Substitutions in a minibinder against a dinitrogenase cofactor biosynthesis domain protein

The target is the dinitrogenase iron-molybdenum cofactor biosynthesis domain-containing protein from Desulfurococcaceae.

Target sequence: MRVALPVAESRGVLYLIPHFGRAGKFAVVEVSDGWRVVEVFDNPGLRLEGRGRAEAIAEALSAREVSTVIVYEVGPGAFSHLKARGFRILGFKEKPKAPVKLETVLEEFEKGGLVELEQPNEEEHG

Starting binder: SYVELLRVMRDQVEQHERRPDAPGAAGDVEAIFRFFFRVKREAYREGEATPEVRALLREVEPRLRRLLARVREIDRRRQ

In silico complex, binder last:
């Protein structure tokens, strides 16, 4: 199956980005008996707002055969839009304190350590 | 370790300093900012603010604050 994550790259390593809708890129990962990154693509929603942003992201993910996303956090608008399109939204039981490598997130996914989010979990920003 | 996390964040700051106009830079730098201050808080709370950790915090914090202001201004001009 395919999952997607909002990511940023540093020195060739991908990290999970907290901002779902405002991340620069998304990684698409094929998961079976192990995992591999299939594609990293620019977020098509960056210059859009609100429902248009969420719609562009969801369409791009669907076009890549993705129906599951793994997030650090997700806001109410993106949450509602993704759920309406039938996406599974996975997150952490307890949010990581610092940047997490994509591979670490996928290891947690494979272990069954992630949880399906039943509501938005974006924190207020100062 | 906190040193490794701070080195990652420093690398990310350096990358964005070279390309503050890259797509998504404002959001990415905002994320780094949130993580940086969480790491700072937790390192002191846990007694892990070693001399090396403190040196990295002193180096990165002002760069990150300037970078955040820069990427937000660029993002604002595009709207």
């Amino acid at each position: 199956m395919r999952v997607a994550l909002p990511v940023a790259e540093s020195r060739g390593v991908l990290y999970l980005i907290p901002h779902f809708g405002r991340a620069g890129k998304f990684a698409v990962v094929e998961v079976s008996d192990g995992w591999r990154v299939v594609e990293v693509f620019d977020n098509p929603g960056l210059r859009l707002e609100g429902r248009g942003r969420a719609e562009a992201i969801a369409e791009a993910l669907s076009a890549r055969e993705v129906s599951t996303v793994i997030v650090y956090e997700v806001g109410p608008g993106a949450f509602s839009h993704l759920k309406a399109r039938g996406f599974r939204i996975l997150g952490f039981k307890e949010k990581p304190k610092a940047p997490v490598k994509l591979e670490t997130v996928l290891e947690e996914f494979e272990k069954g350590g992630l949880v399906e989010l039943e509501q938005p979990n974006e924190e207020e920003h100062g | 370790s906190y040193v490794e996390l701070l080195r990652v964040m420093r690398d990310q700051v350096e990358q964005h300093e070279r390309r503050p106009d890259a797509p998504g830079a404002a959001g990415d730098v905002e994320a780094i900012f949130r993580f940086f201050f969480r790491v700072k808080r937790e390192a002191y709370r846990e007694g892990e603010a070693t001399p090396e950790v403190r040196a990295l915090l002193r180096e990165v914090e002002p760069r990150l604050r300037r970078l955040l202001a820069r990427v937000r201004e660029i993002d604002r001009r595009r709207q």

All structures and binding outcomes here are computed predictions rather than measurements.

1. Tyr2→Thr with Asp28→Glu likely makes the design a far tighter binder than the starting sequence, our first reference. In helix 2, Glu28 keeps aspartate's hydrogen bond to the target's Gly24 backbone and also lies against target Ala8 and Ile17. Binder Arg38 gains a salt bridge with target Glu123. Position 2, in helix 1, has no lasting contact either way, so glutamate's longer reach is the more plausible cause. This design becomes the reference.

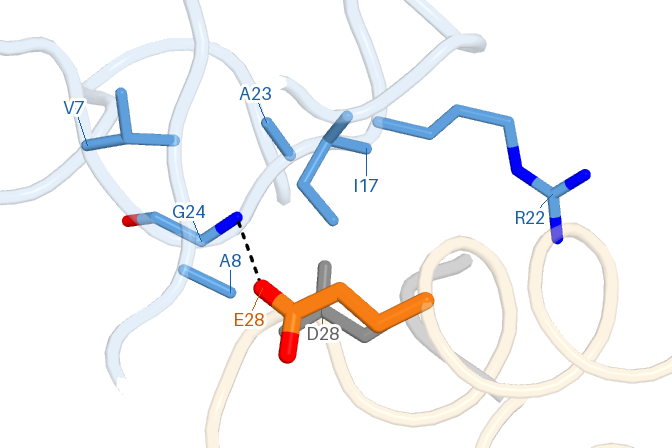
Asp28→Glu near target Ala8, Ile17 and Gly24, with the old side chain gray, the new one orange and target residues blue. Only one of the repeated predictions is pictured each time, with dashes for its possible hydrogen bonds; the text counts only contacts that most of the models share.

2. Leu5→Val and Arg38→Ala yield a binder predicted to be tighter. Val5, in helix 1, rests on target Ala98 as leucine did. In helix 2, Ala38 gives up a hydrogen bond to target Tyr72 and the Glu123 salt bridge, and only grazes Lys97, against which arginine packed. These contacts do not explain the gain. Both substitutions are carried forward.

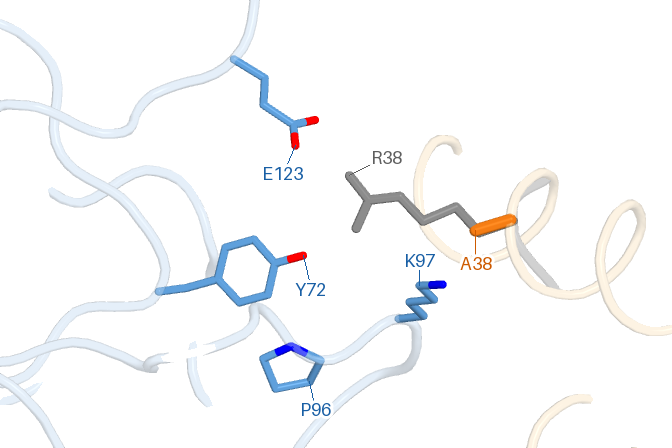
Arg38→Ala near target Tyr72, Lys97 and Glu123.

3. The modelled outcome of Gln15→Asp with Ala31→Gly is an improvement. In helix 1, position 15 trades a hydrogen bond to the target's Glu9 backbone for one to Ser10 and a salt bridge with Arg11, which also gains a backbone hydrogen bond from binder Asp11. In helix 2, Gly31 only brushes target Pro18, where alanine sat firmly. Charge pairing and extra room may both help. This design is the new reference.

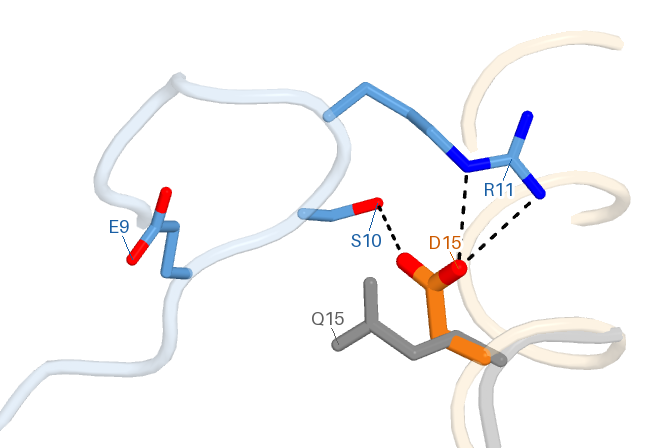
Gln15→Asp near target Glu9, Ser10 and Arg11.

4. Following Gln12→Asn and Ala38→Gly, predicted binding is reduced. The shorter Asn12, in helix 1, loses a faint contact with target Pro99, and Gly38 loses one with target Lys97. Glycine may also make helix 2 less stable here. The reference stands.

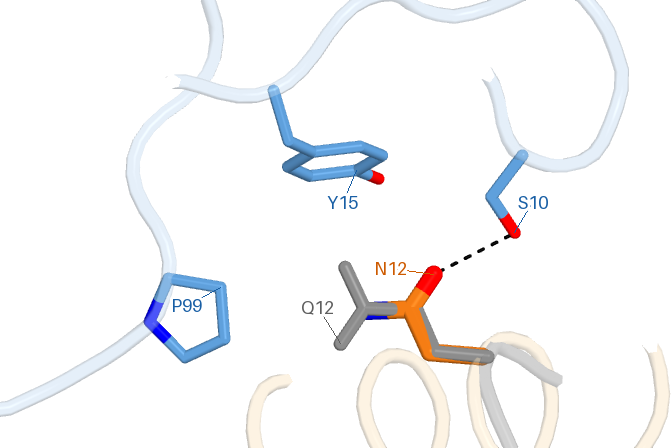
Gln12→Asn near target Ser10, Tyr15 and Pro99.

5. With Val8→Phe and Gln12→Tyr, the binder likely ranks far below the reference. In helix 1, Phe8 keeps valine's contact with target Tyr15 and adds Pro99, while Tyr12 leans more firmly on target Ser10. Added contact does not account for the loss, though two rings may be too bulky here. Neither is kept.

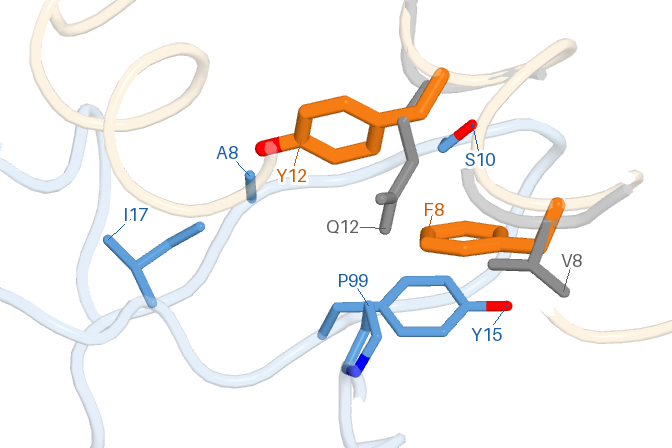
Val8→Phe and Gln12→Tyr near target Ser10, Tyr15 and Pro99.

6. Gly31→Ser with Arg34→His likely makes the binder looser than the reference. Ser31 puts a side chain back against target Pro18. One helical turn along, His34 loses arginine's salt bridge with target Glu73 and only skims Tyr72 and His125. Either change could be responsible, and both are dropped.

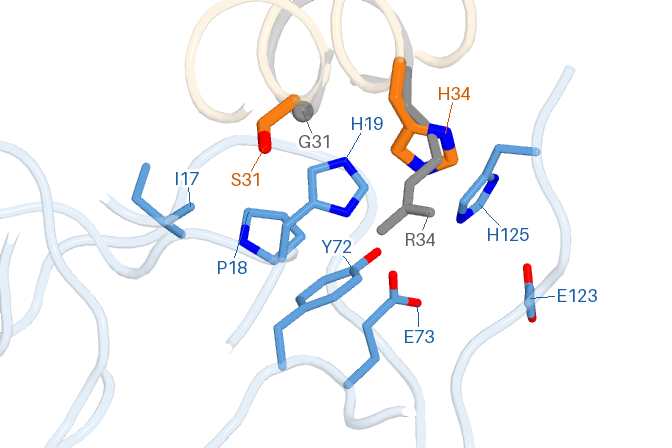
Gly31→Ser and Arg34→His near target Pro18, Tyr72, Glu73 and His125.

7. Phe35→His and Pro62→Thr yield a binder expected to be looser. Phe35, in helix 2, nestles among target Pro18, Tyr72, Lys97, Ala98 and Pro99. Histidine keeps these neighbors and hydrogen-bonds to the Lys97 backbone, but binder Val5 loses its hold on Ala98. A polar ring probably suits this largely nonpolar patch less well. Position 62, in helix 3, has no stable target contact either way. The reference is unchanged.

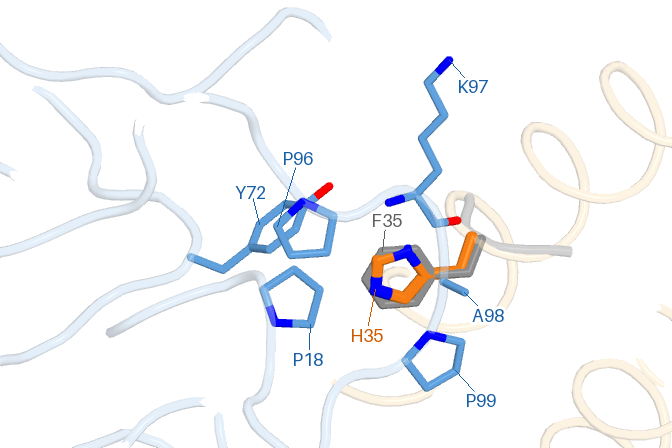
Phe35→His among target Pro18, Tyr72, Lys97, Ala98 and Pro99.

8. The computed outcome of Pro23→Lys with Phe35→Lys is a large loss. In the reference, loop residue Pro23 lightly touches target Gly24 and Leu46. The variant cannot be placed reliably on the target, so its contacts are unknown, but a charge in place of the well-packed Phe35 is a reasonable suspect. The design is set aside.

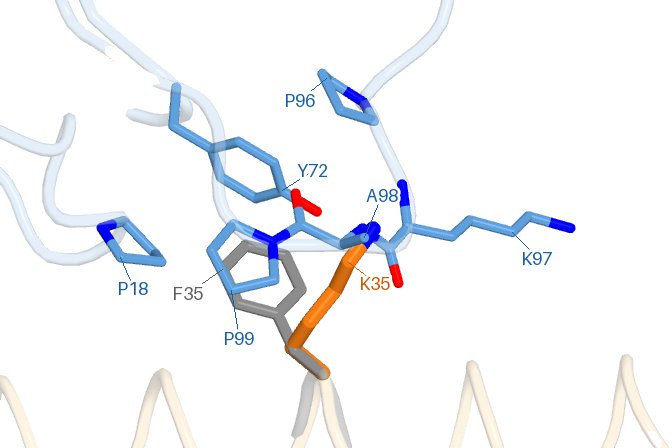
Phe35→Lys, laid onto the reference pose, near target Pro18, Tyr72 and Pro99.

9. Following Pro23→Met and Gly27→Asp, modelled binding is reduced. Met23 reaches target Leu46 and Arg47. In helix 2, Asp27 presses against target His19 and Arg22, which glycine hardly met, and forms a salt bridge with Arg22. However, binder Glu30 loses its own bridge to that arginine, and binder Glu28 leaves target Ala8. The new contacts seem to come at the expense of existing ones. Neither substitution is kept.

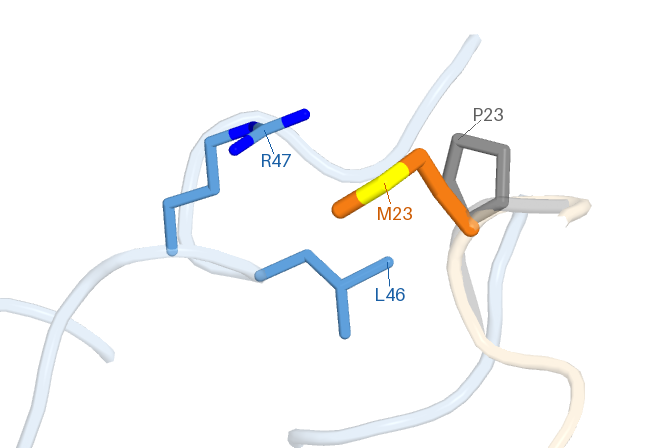
Pro23→Met near target Leu46 and Arg47.

10. With Gly31→Ala and Arg34→Gln, the binder likely ranks below the reference, which stays in place. Ala31 again meets target Pro18, while neutral Gln34 exchanges the salt bridge with target Glu73 for glancing contacts. As in design 6, added bulk at 31 and lost charge at 34 cannot be separated.

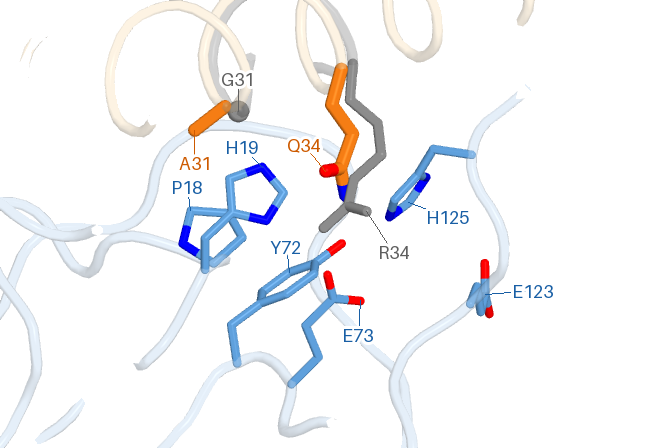
Gly31→Ala and Arg34→Gln near target Pro18, His19 and Glu73.

11. Val5→Trp with Glu30→Ser likely makes the binder far looser. Trp5 extends beyond target Ala98 to Pro18, Tyr72 and Pro99, and hydrogen-bonds to the Lys97 backbone. Ser30, in helix 2, gives up the salt bridge with target Arg22. That loss may matter, and tryptophan may crowd the patch that binder Phe35 already occupies. Both are discarded.

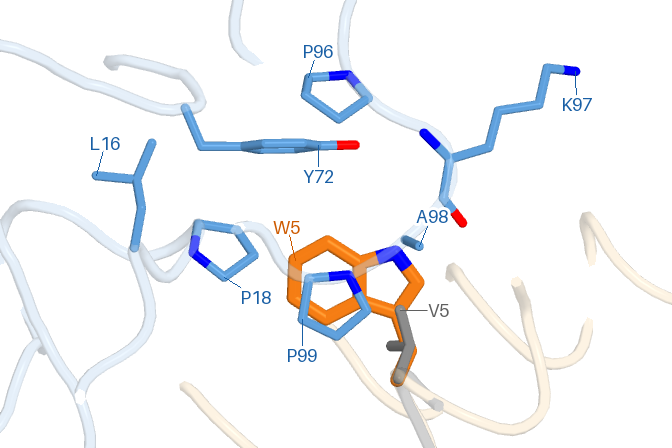
Val5→Trp near target Pro18, Tyr72, Lys97 and Ala98, with the old binder laid onto the new pose.

12. Asp15→Tyr and Arg78→Gln yield a binder predicted to be looser. The new tyrosine loses aspartate's hydrogen bond to target Ser10 and its salt bridge with Arg11, and binder Asp11 loses its backbone hydrogen bond to that arginine. Position 78, in helix 3, has no persistent contact before or after, which points to the missing carboxylate. The reference stands.

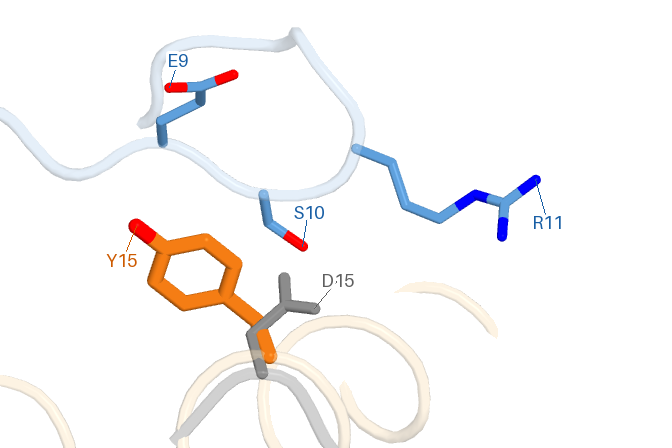
Asp15→Tyr near target Glu9, Ser10 and Arg11.

13. The predicted outcome of Gly27→Asp with Phe35→Val is a large loss. No dependable binding arrangement emerges, so new contacts cannot be read. Asp27 allowed a defined pose in design 9, suggesting that valine is too small to replace the ring between target Pro18 and Pro99. Neither substitution is carried forward.

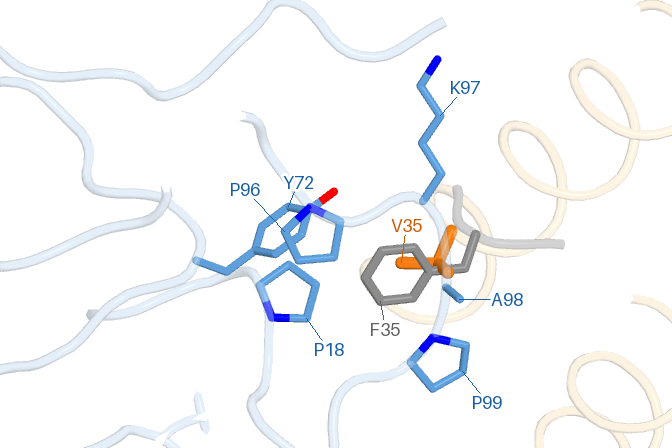
Phe35→Val near target Pro18, Tyr72 and Pro99.

14. Following Arg34→Asn and Ala38→Ile, computed binding is essentially unaltered. Asn34 loses the salt bridge with target Glu73, while Ile38 settles against target Lys97, which alanine only grazed. Either the effects offset each other or the bridge matters little, which would implicate position 31 in designs 6 and 10. The reference is retained.

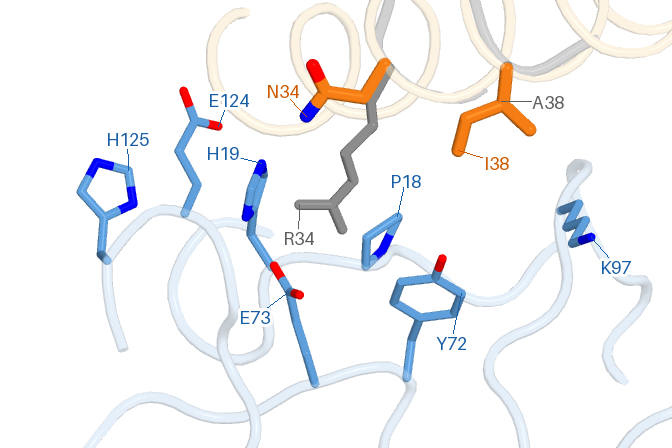
Arg34→Asn and Ala38→Ile near target Glu73 and Lys97.

15. With Glu28→Asn and Arg78→Ile, the binder likely ranks below the reference. Asn28 still touches target Ile17 but loses Ala8 and the Gly24 hydrogen bond, and binder Val5 slips off target Ala98. In helix 3, Ile78 meets target Arg47 and Gln79 hydrogen-bonds to the target's Leu46 backbone, apparently without making up the difference. Both substitutions are dropped.

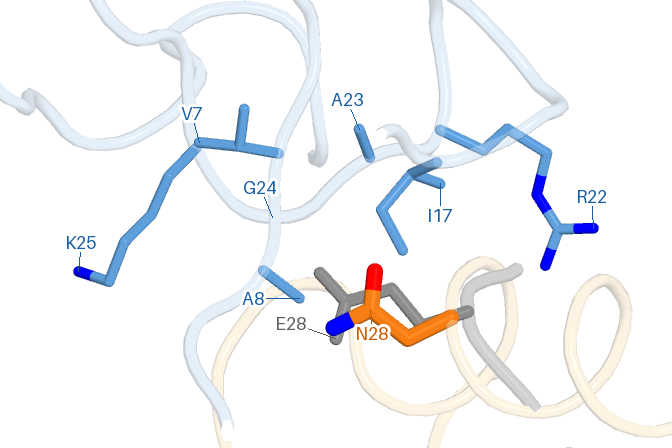
Glu28→Asn near target Ala8, Ile17 and Gly24.

16. Asp15→Gln with Phe35→His likely makes the binder far looser. The binder shifts on the target. Gln15 returns to the target's Glu9 backbone, and both it and binder Glu14 now lack salt bridges with Arg11. His35 keeps target Pro18 and Ala98, hydrogen-bonding to the latter's backbone, but loses Tyr72, Lys97 and Pro99. The loss exceeds that of design 7, perhaps because both helices have weakened anchors. The reference is unchanged.

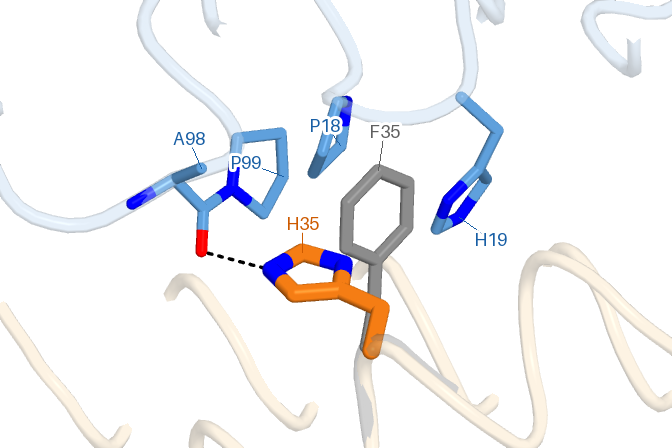
Phe35→His near target Pro18, Ala98 and Pro99, with the old binder laid onto the new pose.

17. Glu28→Tyr and Phe35→Trp yield a binder expected to be far looser. Tyr28 still lies on target Ala8 and Ile17 but lacks the Gly24 hydrogen bond. Trp35 keeps phenylalanine's partners and adds a hydrogen bond to target Tyr72. The lost backbone bond or the bulk of either ring could be at fault. Neither is kept.

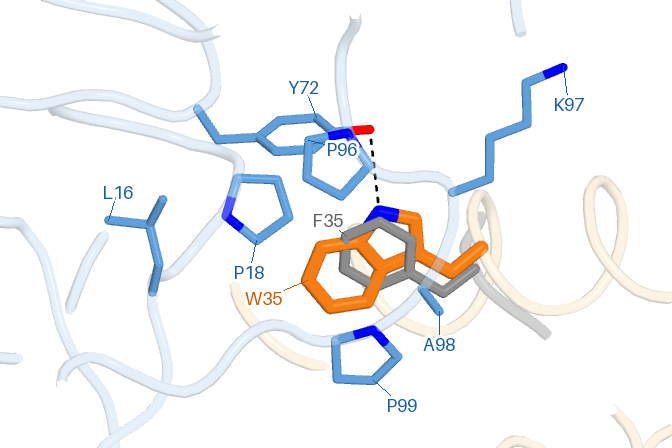
Phe35→Trp among target Pro18, Tyr72, Lys97, Ala98 and Pro99.

The best design overall is design 3, which carries Tyr2→Thr, Leu5→Val, Gln15→Asp, Asp28→Glu, Ala31→Gly and Arg38→Ala. It is predicted to bind far better than the starting sequence, and its interface is modelled with confidence.

Final binder: STVEVLRVMRDQVEDHERRPDAPGAAGEVEGIFRFFFAVKREAYREGEATPEVRALLREVEPRLRRLLARVREIDRRRQ

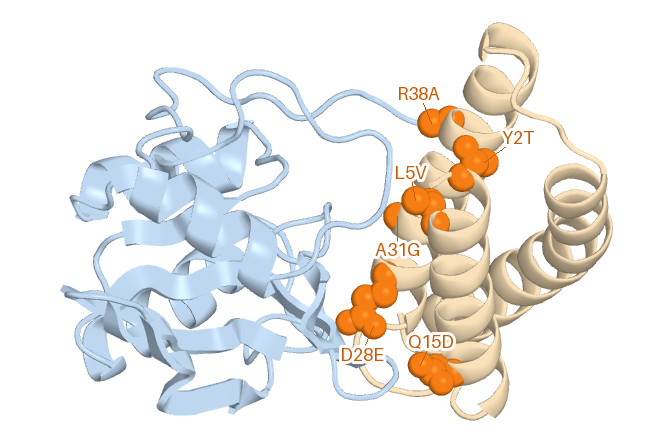
The final complex, with the target pale blue, the binder pale orange and the side chains that differ from the start as orange spheres.

Because substitutions came in pairs, preferences at single positions are inferences. The predictions favor phenylalanine at binder position 35, set among target Pro18, Tyr72 and Lys97 to Pro99. Every design with a polar, charged, smaller or larger replacement fares worse. Nearby, they favor moderate nonpolar side chains, with binder Val5, Val8 and Met9 on target Ala98, Tyr15 and Pro99, respectively.

Around this core, the predictions favor acidic residues. Binder Asp11, Glu14 and Asp15 surround target Arg11, Glu30 pairs with target Arg22, and Glu28 reaches both the target's Gly24 backbone and its Ala8 and Ile17. Glycine appears to suit position 31, and alanine or possibly isoleucine suits 38. Binder Arg34 pairs with target Glu73 but seems replaceable when Ile38 is present.

The predictions disfavor aromatic bulk at positions 5, 8, 12, 15 and 28, and the removal of those anchoring acids. Extra contacts alone are a poor guide, since several designs gain them while losing predicted affinity.